Substitutions in a minibinder directed at an OmpA family protein

A loop glycine, set between a valine and a proline, was the most distinctive residue of the site on the target, an OmpA family protein from a Deltaproteobacteria bacterium. A helix and several charged side chains lay nearby. Every structure and binding outcome here was computed rather than measured.

Target sequence: MPVFDTVYFDPNKTNISPAAARALDQNGKLMKENPQIKVEIGGHTDPVGPEKANQVLSEKRAQSAKKYLMDKFNIAENRLMVKGYGATKPIADNRTEEGRSKNRRAEIRILP

Starting binder, 80 residues: MLTERERELLEQAREAGRRLREARSEEERRRIANEMEPVDFFELNDVLKRRFAERGLSFDEFLRARGERDSLFEARDVVD

Predicted complex (target, then binder):
């Protein structure tokens, strides 16, 4: 079972940083090596700002990751579902910057 | 030099900040913060980042340090 890397973002940003690119390169390689796998790319934010803005930002993060995988690894679009979760699914404590940085992310989940 | 649109965004942020300071519950604060449309919020973000830079301040560091839902609206007071 392949294990995908989490992709991280700075506040209010959707660009793919060098660190994010390294994670996506590994994810792209795994998807090429496992051609039957379809995934959901879930975008997430910290809670700073309006909920609707966080929803838009989370969707754009997932879309940025999707575009990277399609452009660089030629992963078929129908293997890449995107979904924005806004700030509704934190994995770390939003009261600290360390935790907020972990929540500003895109995660890959294997679909059935 | 602020455009008319930018002045409107800053005034909207000032009013939201005032209402947030008067709010009596987290639910009320959420409602007030959520009144701003995403496009307005992103444009306000850009305006504030520029005004922080004009003053030698880092907007990104300001946001990271505060981490509250209403932090962007409070940033307006810093550059006022």

In the starting model, binder helix 2 met target E51, helix 3 lay across target G49, P50, K52, A53 and V56, and helix 4 reached target D10 and E97. Each variant was compared with the reference, the best design up to that point. All substitutions were in the binder.

1. R30→K + F42→P altered a salt bridge to target E51 and a ring resting on target A53 and V56. The binder was predicted to be far looser than the reference. No reliable bound arrangement emerged. Proline may have distorted helix 3 while removing the ring, although its effect was not isolated.

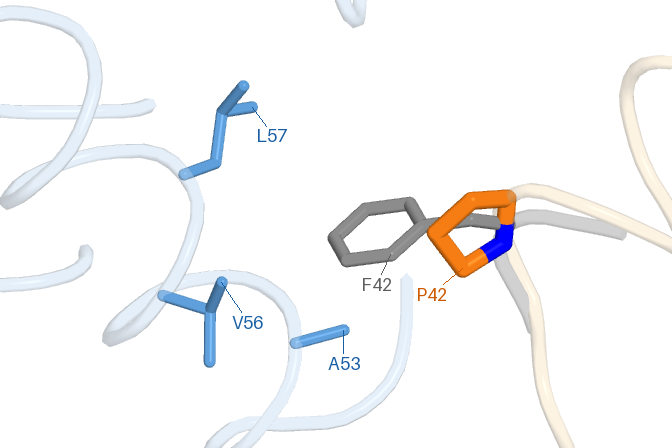
F42→P overlaid on the reference pose, with the old side chain gray, the new one orange, and target A53, V56 and L57 blue. These views use one predicted model apiece and draw its polar contacts as dashes; the discussion ignores those that don't recur across predictions.

2. A33→K + F41→Q + L63→P replaced a ring lying against target G49, P50 and A53, while A33 and L63 had only grazed target P50 and N12, respectively. Once these were introduced, predicted binding became much weaker. The binder could not be placed reliably. Polar glutamine plausibly suited the nonpolar patch poorly, and proline may have disrupted helix 4.

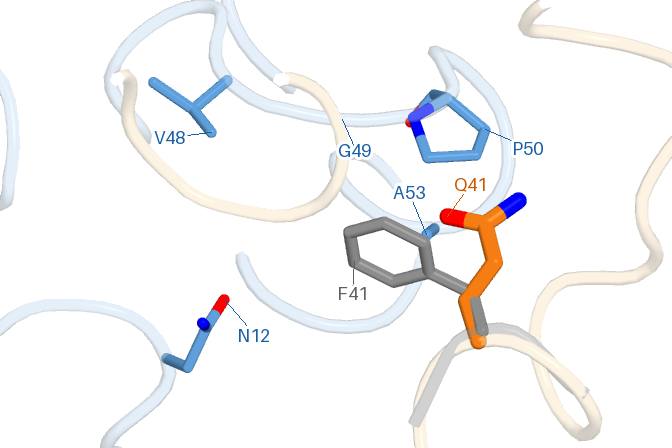
F41→Q overlaid on the reference pose, with target G49, P50 and A53.

3. F42→L + L63→P changed the ring on target A53 and V56 and the leucine bordering target N12. Predicted affinity sank far below that of the reference, and the docking was uncertain. Either leucine's smaller surface or a helix-breaking proline could have been responsible.

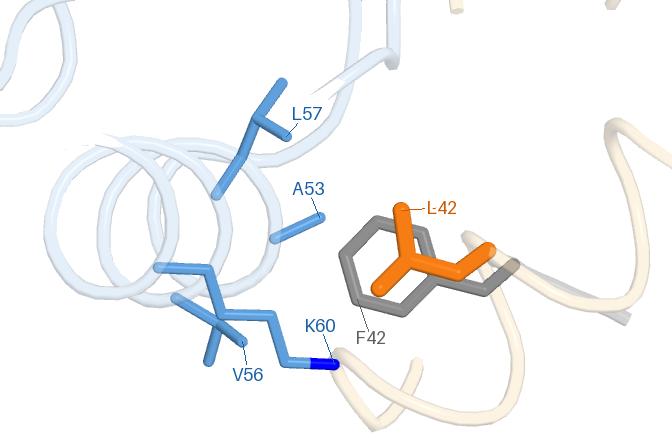
F42→L beside target A53, V56 and L57.

4. R64→P + E68→Q + R69→Y altered helix 4 and the following loop. R64 had formed salt bridges with target D10 and E97, E68 had skimmed target V48 and G49, and the R69 backbone had hydrogen-bonded to that of target G49. The binder was predicted to be looser. No dependable complex was obtained, perhaps because proline could neither pair with the acids nor sit comfortably in a helix.

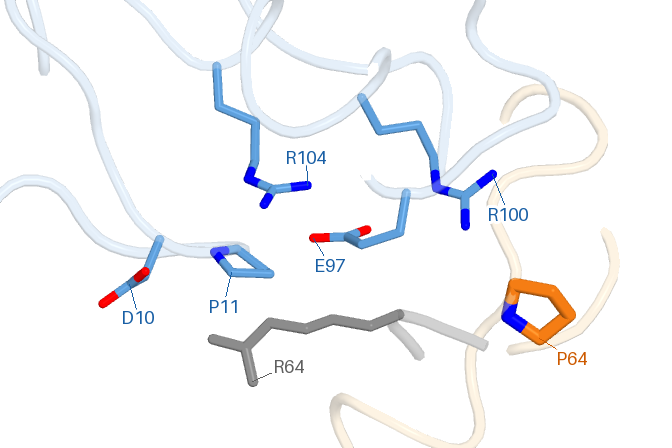
R64→P overlaid on the reference pose, with target D10, P11 and E97.

5. F41→L + A65→V replaced the ring over target G49, P50 and A53 and an alanine just reaching target R100. With these in place, modelled binding became much weaker, and the binder's position was unresolved. Leucine may have lacked the flat face needed to cover the glycine, though valine is also a poorer helix former than alanine.

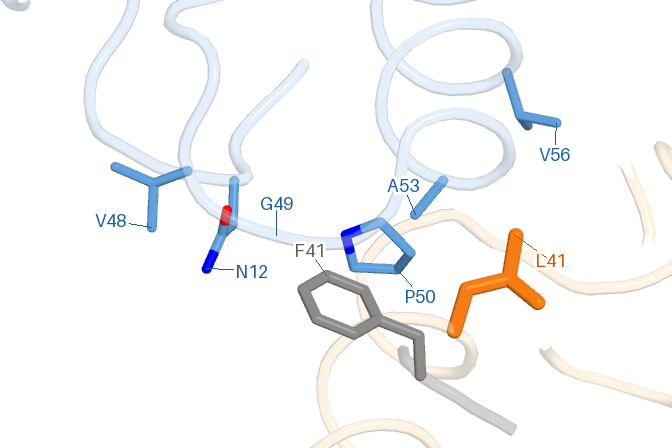
F41→L beside target G49, P50 and A53.

6. E68→D + L72→F shortened a loop residue at the edge of target V48 and G49 and enlarged a helix 5 residue with no persistent target contact. Predicted affinity rose, and this variant became the reference. F72 now rested on target V48, plausibly burying more nonpolar surface, while D68 remained peripheral. Binder F42 and N45 gained packing against target L57 and N12, respectively, and binder D60 formed a salt bridge with target K13.

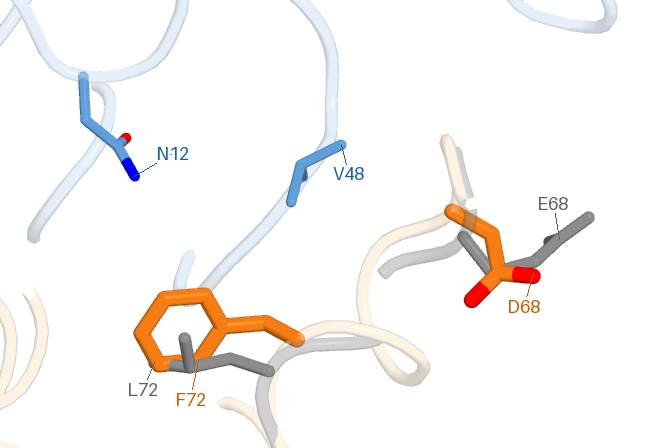
E68→D and L72→F with target N12 and V48.

7. N34→E + F41→N changed an asparagine hydrogen-bonded to the backbone of target E51 and the ring covering target G49, P50 and A53. The binder was computed to be far looser than the reference, with no trustworthy placement. A small polar residue at 41 probably left the patch uncovered, and E34 may have repelled target E51.

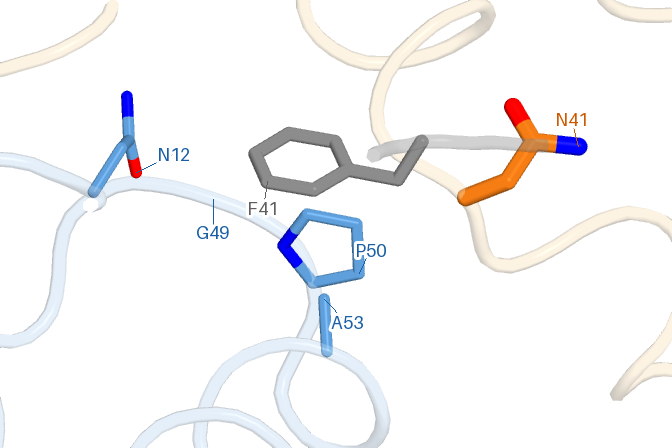
F41→N beside target G49, P50 and A53.

8. G67→Q + D68→M + R69→L rewrote the binder loop. G67 and D68 had brushed the region around target V48, while R69 had lain against target G49, bonded backbone to backbone. Once the loop was changed, predicted binding became much weaker. No contacts could be assigned reliably; the loop may have needed a conformation accessible to glycine.

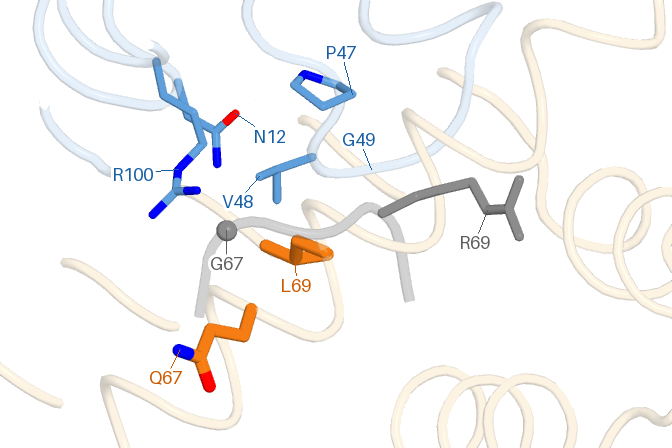
R69→L and G67→Q overlaid on the reference pose, with target P47, V48 and G49.

9. L20→A + M36→L + N45→V changed a residue without steady target contact, one grazing target P50, and one hydrogen-bonded to target N12, respectively. Computed affinity rose, and all three were carried forward. V45 only skimmed target N12, and binder L63 lost its packing on target P11. However, binder E37 gained a salt bridge with target K52, and R69 added contacts with target G49 and E51. The benefit may therefore have been indirect.

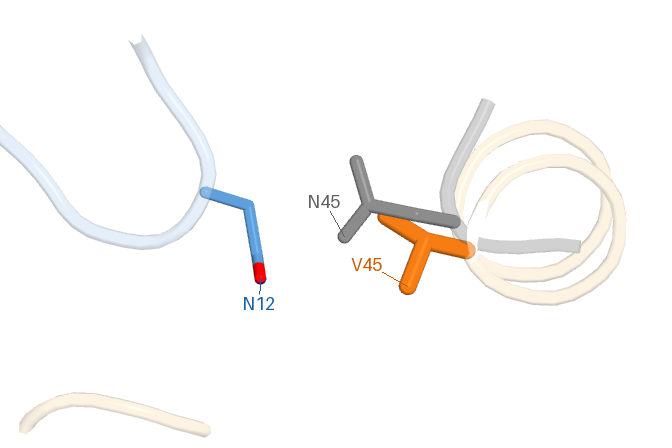
N45→V beside target N12.

10. R30→M + R64→Y replaced two arginines, the first paired with target E51 and the second with target D10 and E97. The binder was predicted to be far looser. Y64 kept the packing on target P11 and the backbone hydrogen bond to target R100, but both positions lost their salt bridges, as did binder D60. Leaving the target's acids without positive partners was a likely cause.

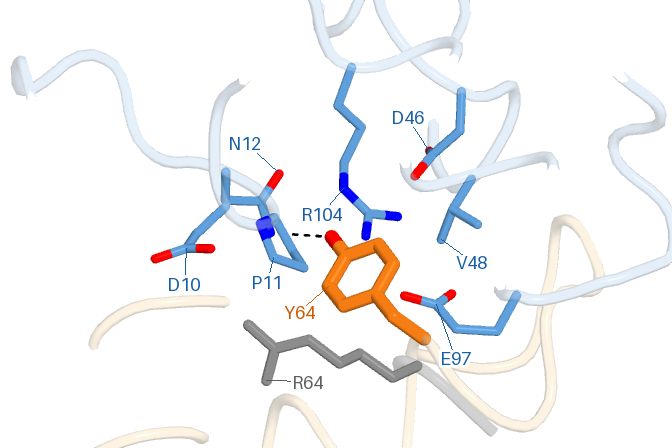
R64→Y among target D10, P11, E97 and R104.

11. G17→R + R69→A changed a helix 1 glycine with no lasting target contact and an arginine that engaged target G49 and formed a salt bridge with target E51. Once both were introduced, predicted binding became tighter, giving a new reference. A69 kept the backbone hydrogen bond to target G49, R17 made no steady contact, and binder R30 lost its salt bridge. The contacts did not explain the gain; replacing glycine may have stabilized helix 1.

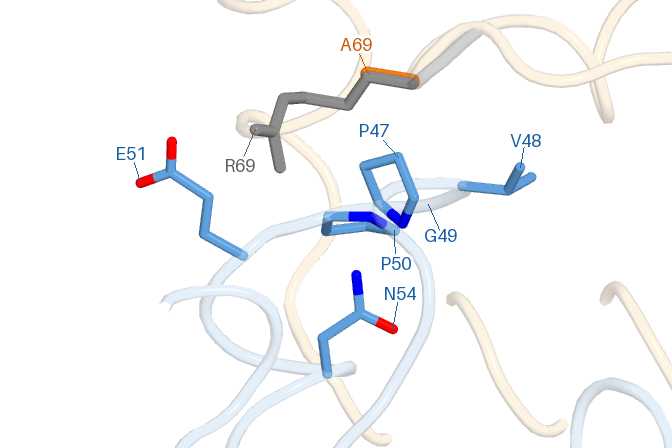
R69→A beside target G49, P50 and E51.

12. P38→L + A69→D replaced a proline seated against target K52, A53 and V56 and the alanine bonded to target G49. Modelled affinity fell far below that of the reference, without a credible docking. Leucine may have been too bulky for the proline's seat, or aspartate unfavorable near target E51.

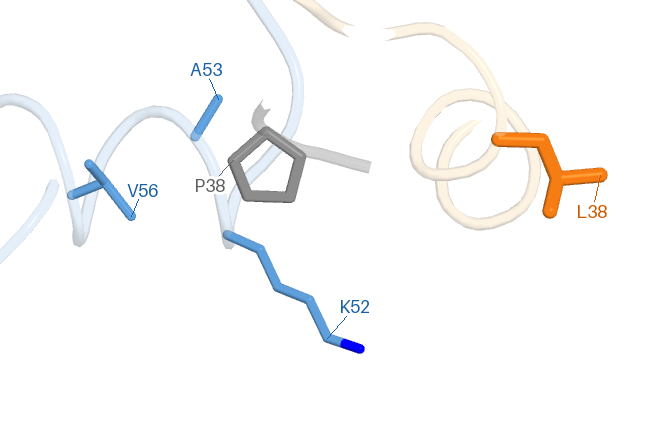
P38→L overlaid on the reference pose, with target K52, A53 and V56.

13. N34→S + F41→L shortened the hydrogen-bonding partner of target E51 and replaced the ring on the target's glycine loop. The binder was expected to be far looser, and its placement was uncertain. The shared substitution with variant 5 suggested a need for the ring, although neither variant isolated it.

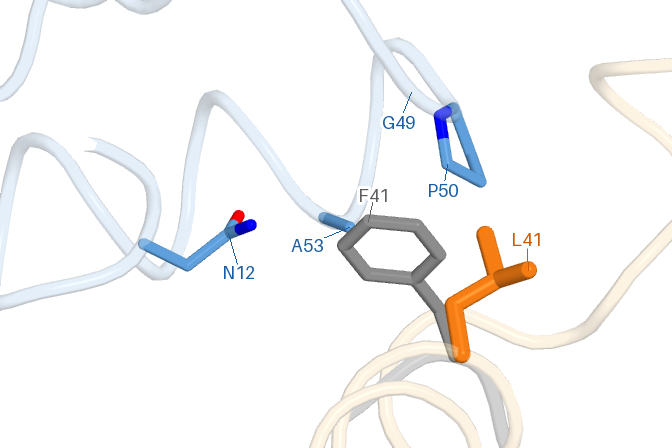
F41→L overlaid on the reference pose, with target N12, G49, P50 and A53.

14. N34→E + D68→N changed the asparagine bonded to the backbone of target E51 and an aspartate bordering target V48 and G49. With this pair, computed binding became weaker. E34 retained the hydrogen bond and lay against target P50 and E51, while N68 stayed marginal. Repulsion between the neighboring carboxylates of binder E34 and target E51 was the likeliest explanation.

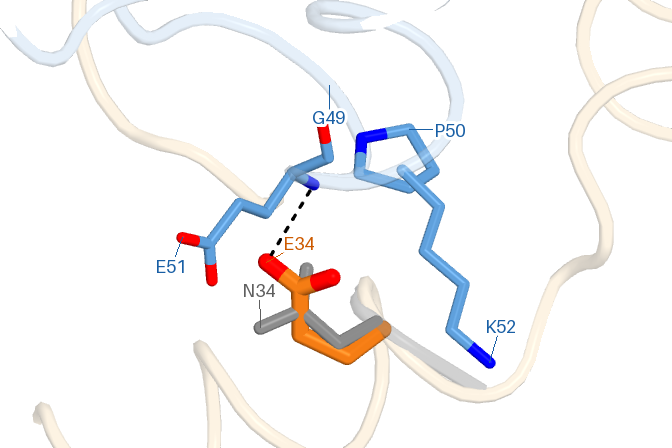
N34→E beside target P50, E51 and K52.

15. P38→Q + A65→Q replaced the proline on target K52, A53 and V56 and the alanine grazing target R100. Predicted affinity dropped far below that of the reference. No bound geometry was well supported, possibly because a long polar side chain fitted poorly where the compact proline had sat.

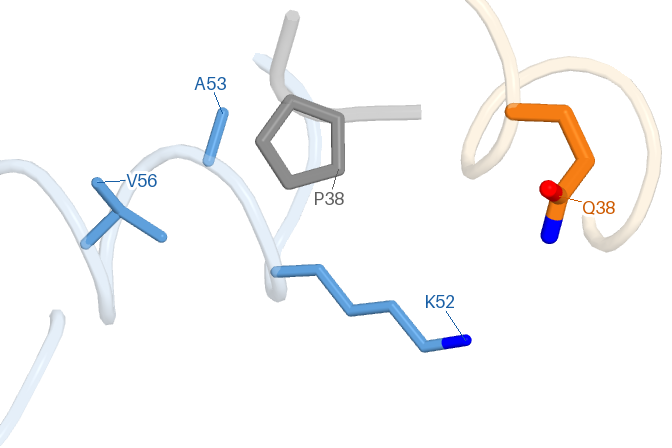
P38→Q overlaid on the reference pose, with target K52, A53 and V56.

16. Q12→R + K49→N changed a helix 1 residue with no regular target partner and a lysine close to target K13. The binder was predicted to be tighter and became the reference. Neither new residue touched the target consistently. Binder L63 regained packing on target P11, although D60 now lay near the like-charged target D10. Relief of lysine–lysine repulsion plausibly contributed.

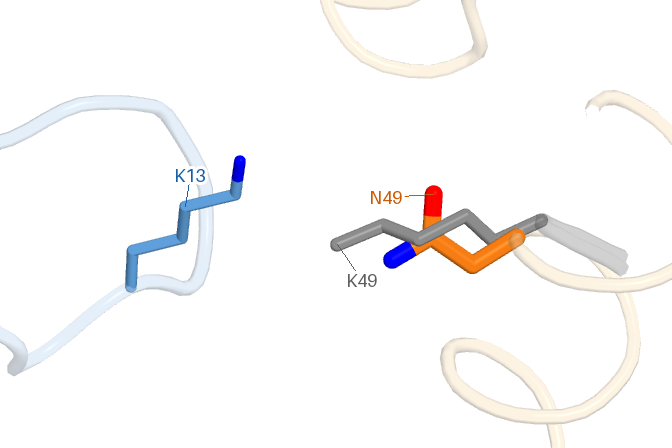
K49→N with target K13.

17. L36→K + E37→Q altered two loop residues in glancing contact with target P50 and K52, respectively. Once they were introduced, modelled binding became much weaker, and no convincing complex emerged. Such light contacts did not account for the loss, though a more positive loop near target K52 may have been unfavorable.

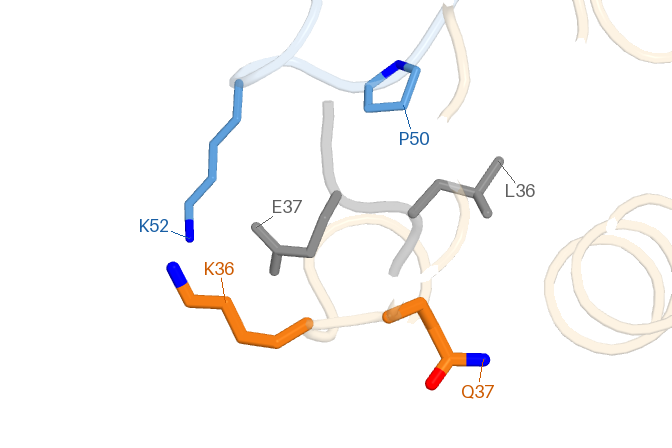
L36→K and E37→Q overlaid on the reference pose, with target P50 and K52.

18. V45→N + F72→L restored two starting residues. By then V45 rested on target N12, and F72 on target V48, G49 and P50. Predicted affinity stayed about level, and the reference was retained. N45 hydrogen-bonded to target N12 and binder R30 to the backbone of target P47 and G49, whereas L72 made no stable contact. The polar gains may have offset the lost packing.

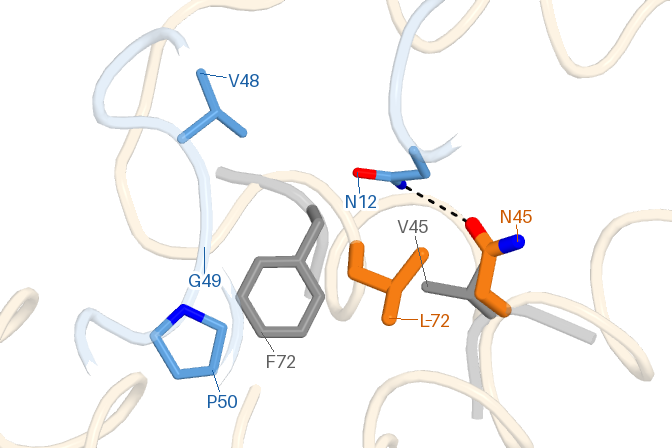
F72→L and V45→N with target N12, V48, G49 and P50.

19. P38→E + F42→M replaced two residues that both leaned on target A53 and V56. The binder was computed to be far looser than the reference and could not be positioned with confidence. Flexible side chains probably matched this surface less well than the rings, despite the possible attraction of glutamate to target K52.

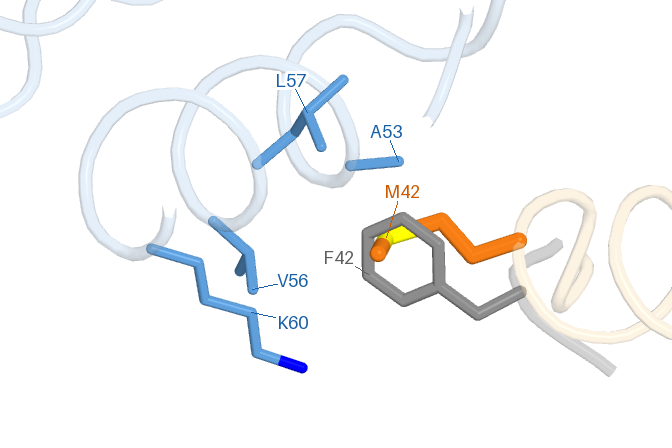
F42→M overlaid on the reference pose, with target A53, V56 and L57.

The best design was variant 16, which carried Q12→R + G17→R + L20→A + M36→L + N45→V + K49→N + E68→D + R69→A + L72→F. It was predicted to bind far more tightly than the starting binder, through a confidently modelled interface.

Final binder: MLTERERELLERAREARRRAREARSEEERRRIANELEPVDFFELVDVLNRRFAERGLSFDEFLRARGDADSFFEARDVVD

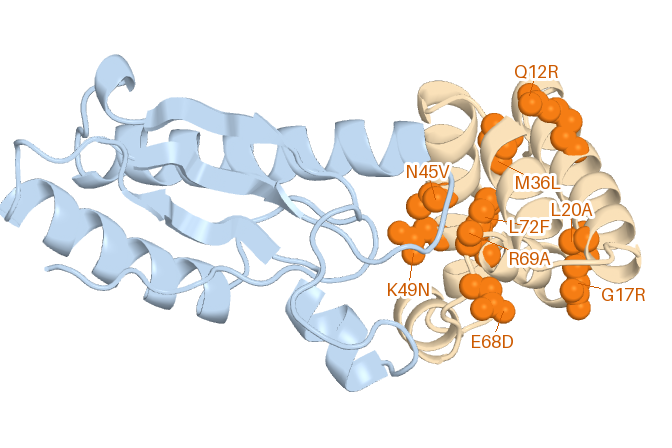
The final complex, with the target pale blue, the binder pale orange, and side chains that differ from the start as orange spheres.

Overall, the predictions favored rings on binder helix 3: compact P38 against target K52, A53 and V56, aromatic F41 over target G49, P50 and A53, and aromatic F42 on target A53 and V56. Around these, they favored positive R64 between target D10 and E97, neutral N34 hydrogen-bonded to the backbone of target E51, and acidic D60 opposite target K13. Alanine sufficed at binder position 69 for the backbone bond to target G49, and the binder pairs V45/F72 and N45/L72 served about equally.

The predictions disfavored variants that replaced the helix 3 rings, R64 or G67, put new prolines into helices, or made the binder loop at 36 and 37 more positive. They also argued against an acid beside target E51 or a lysine beside target K13. Because substitutions always came in combination, each single-position preference remained an inference.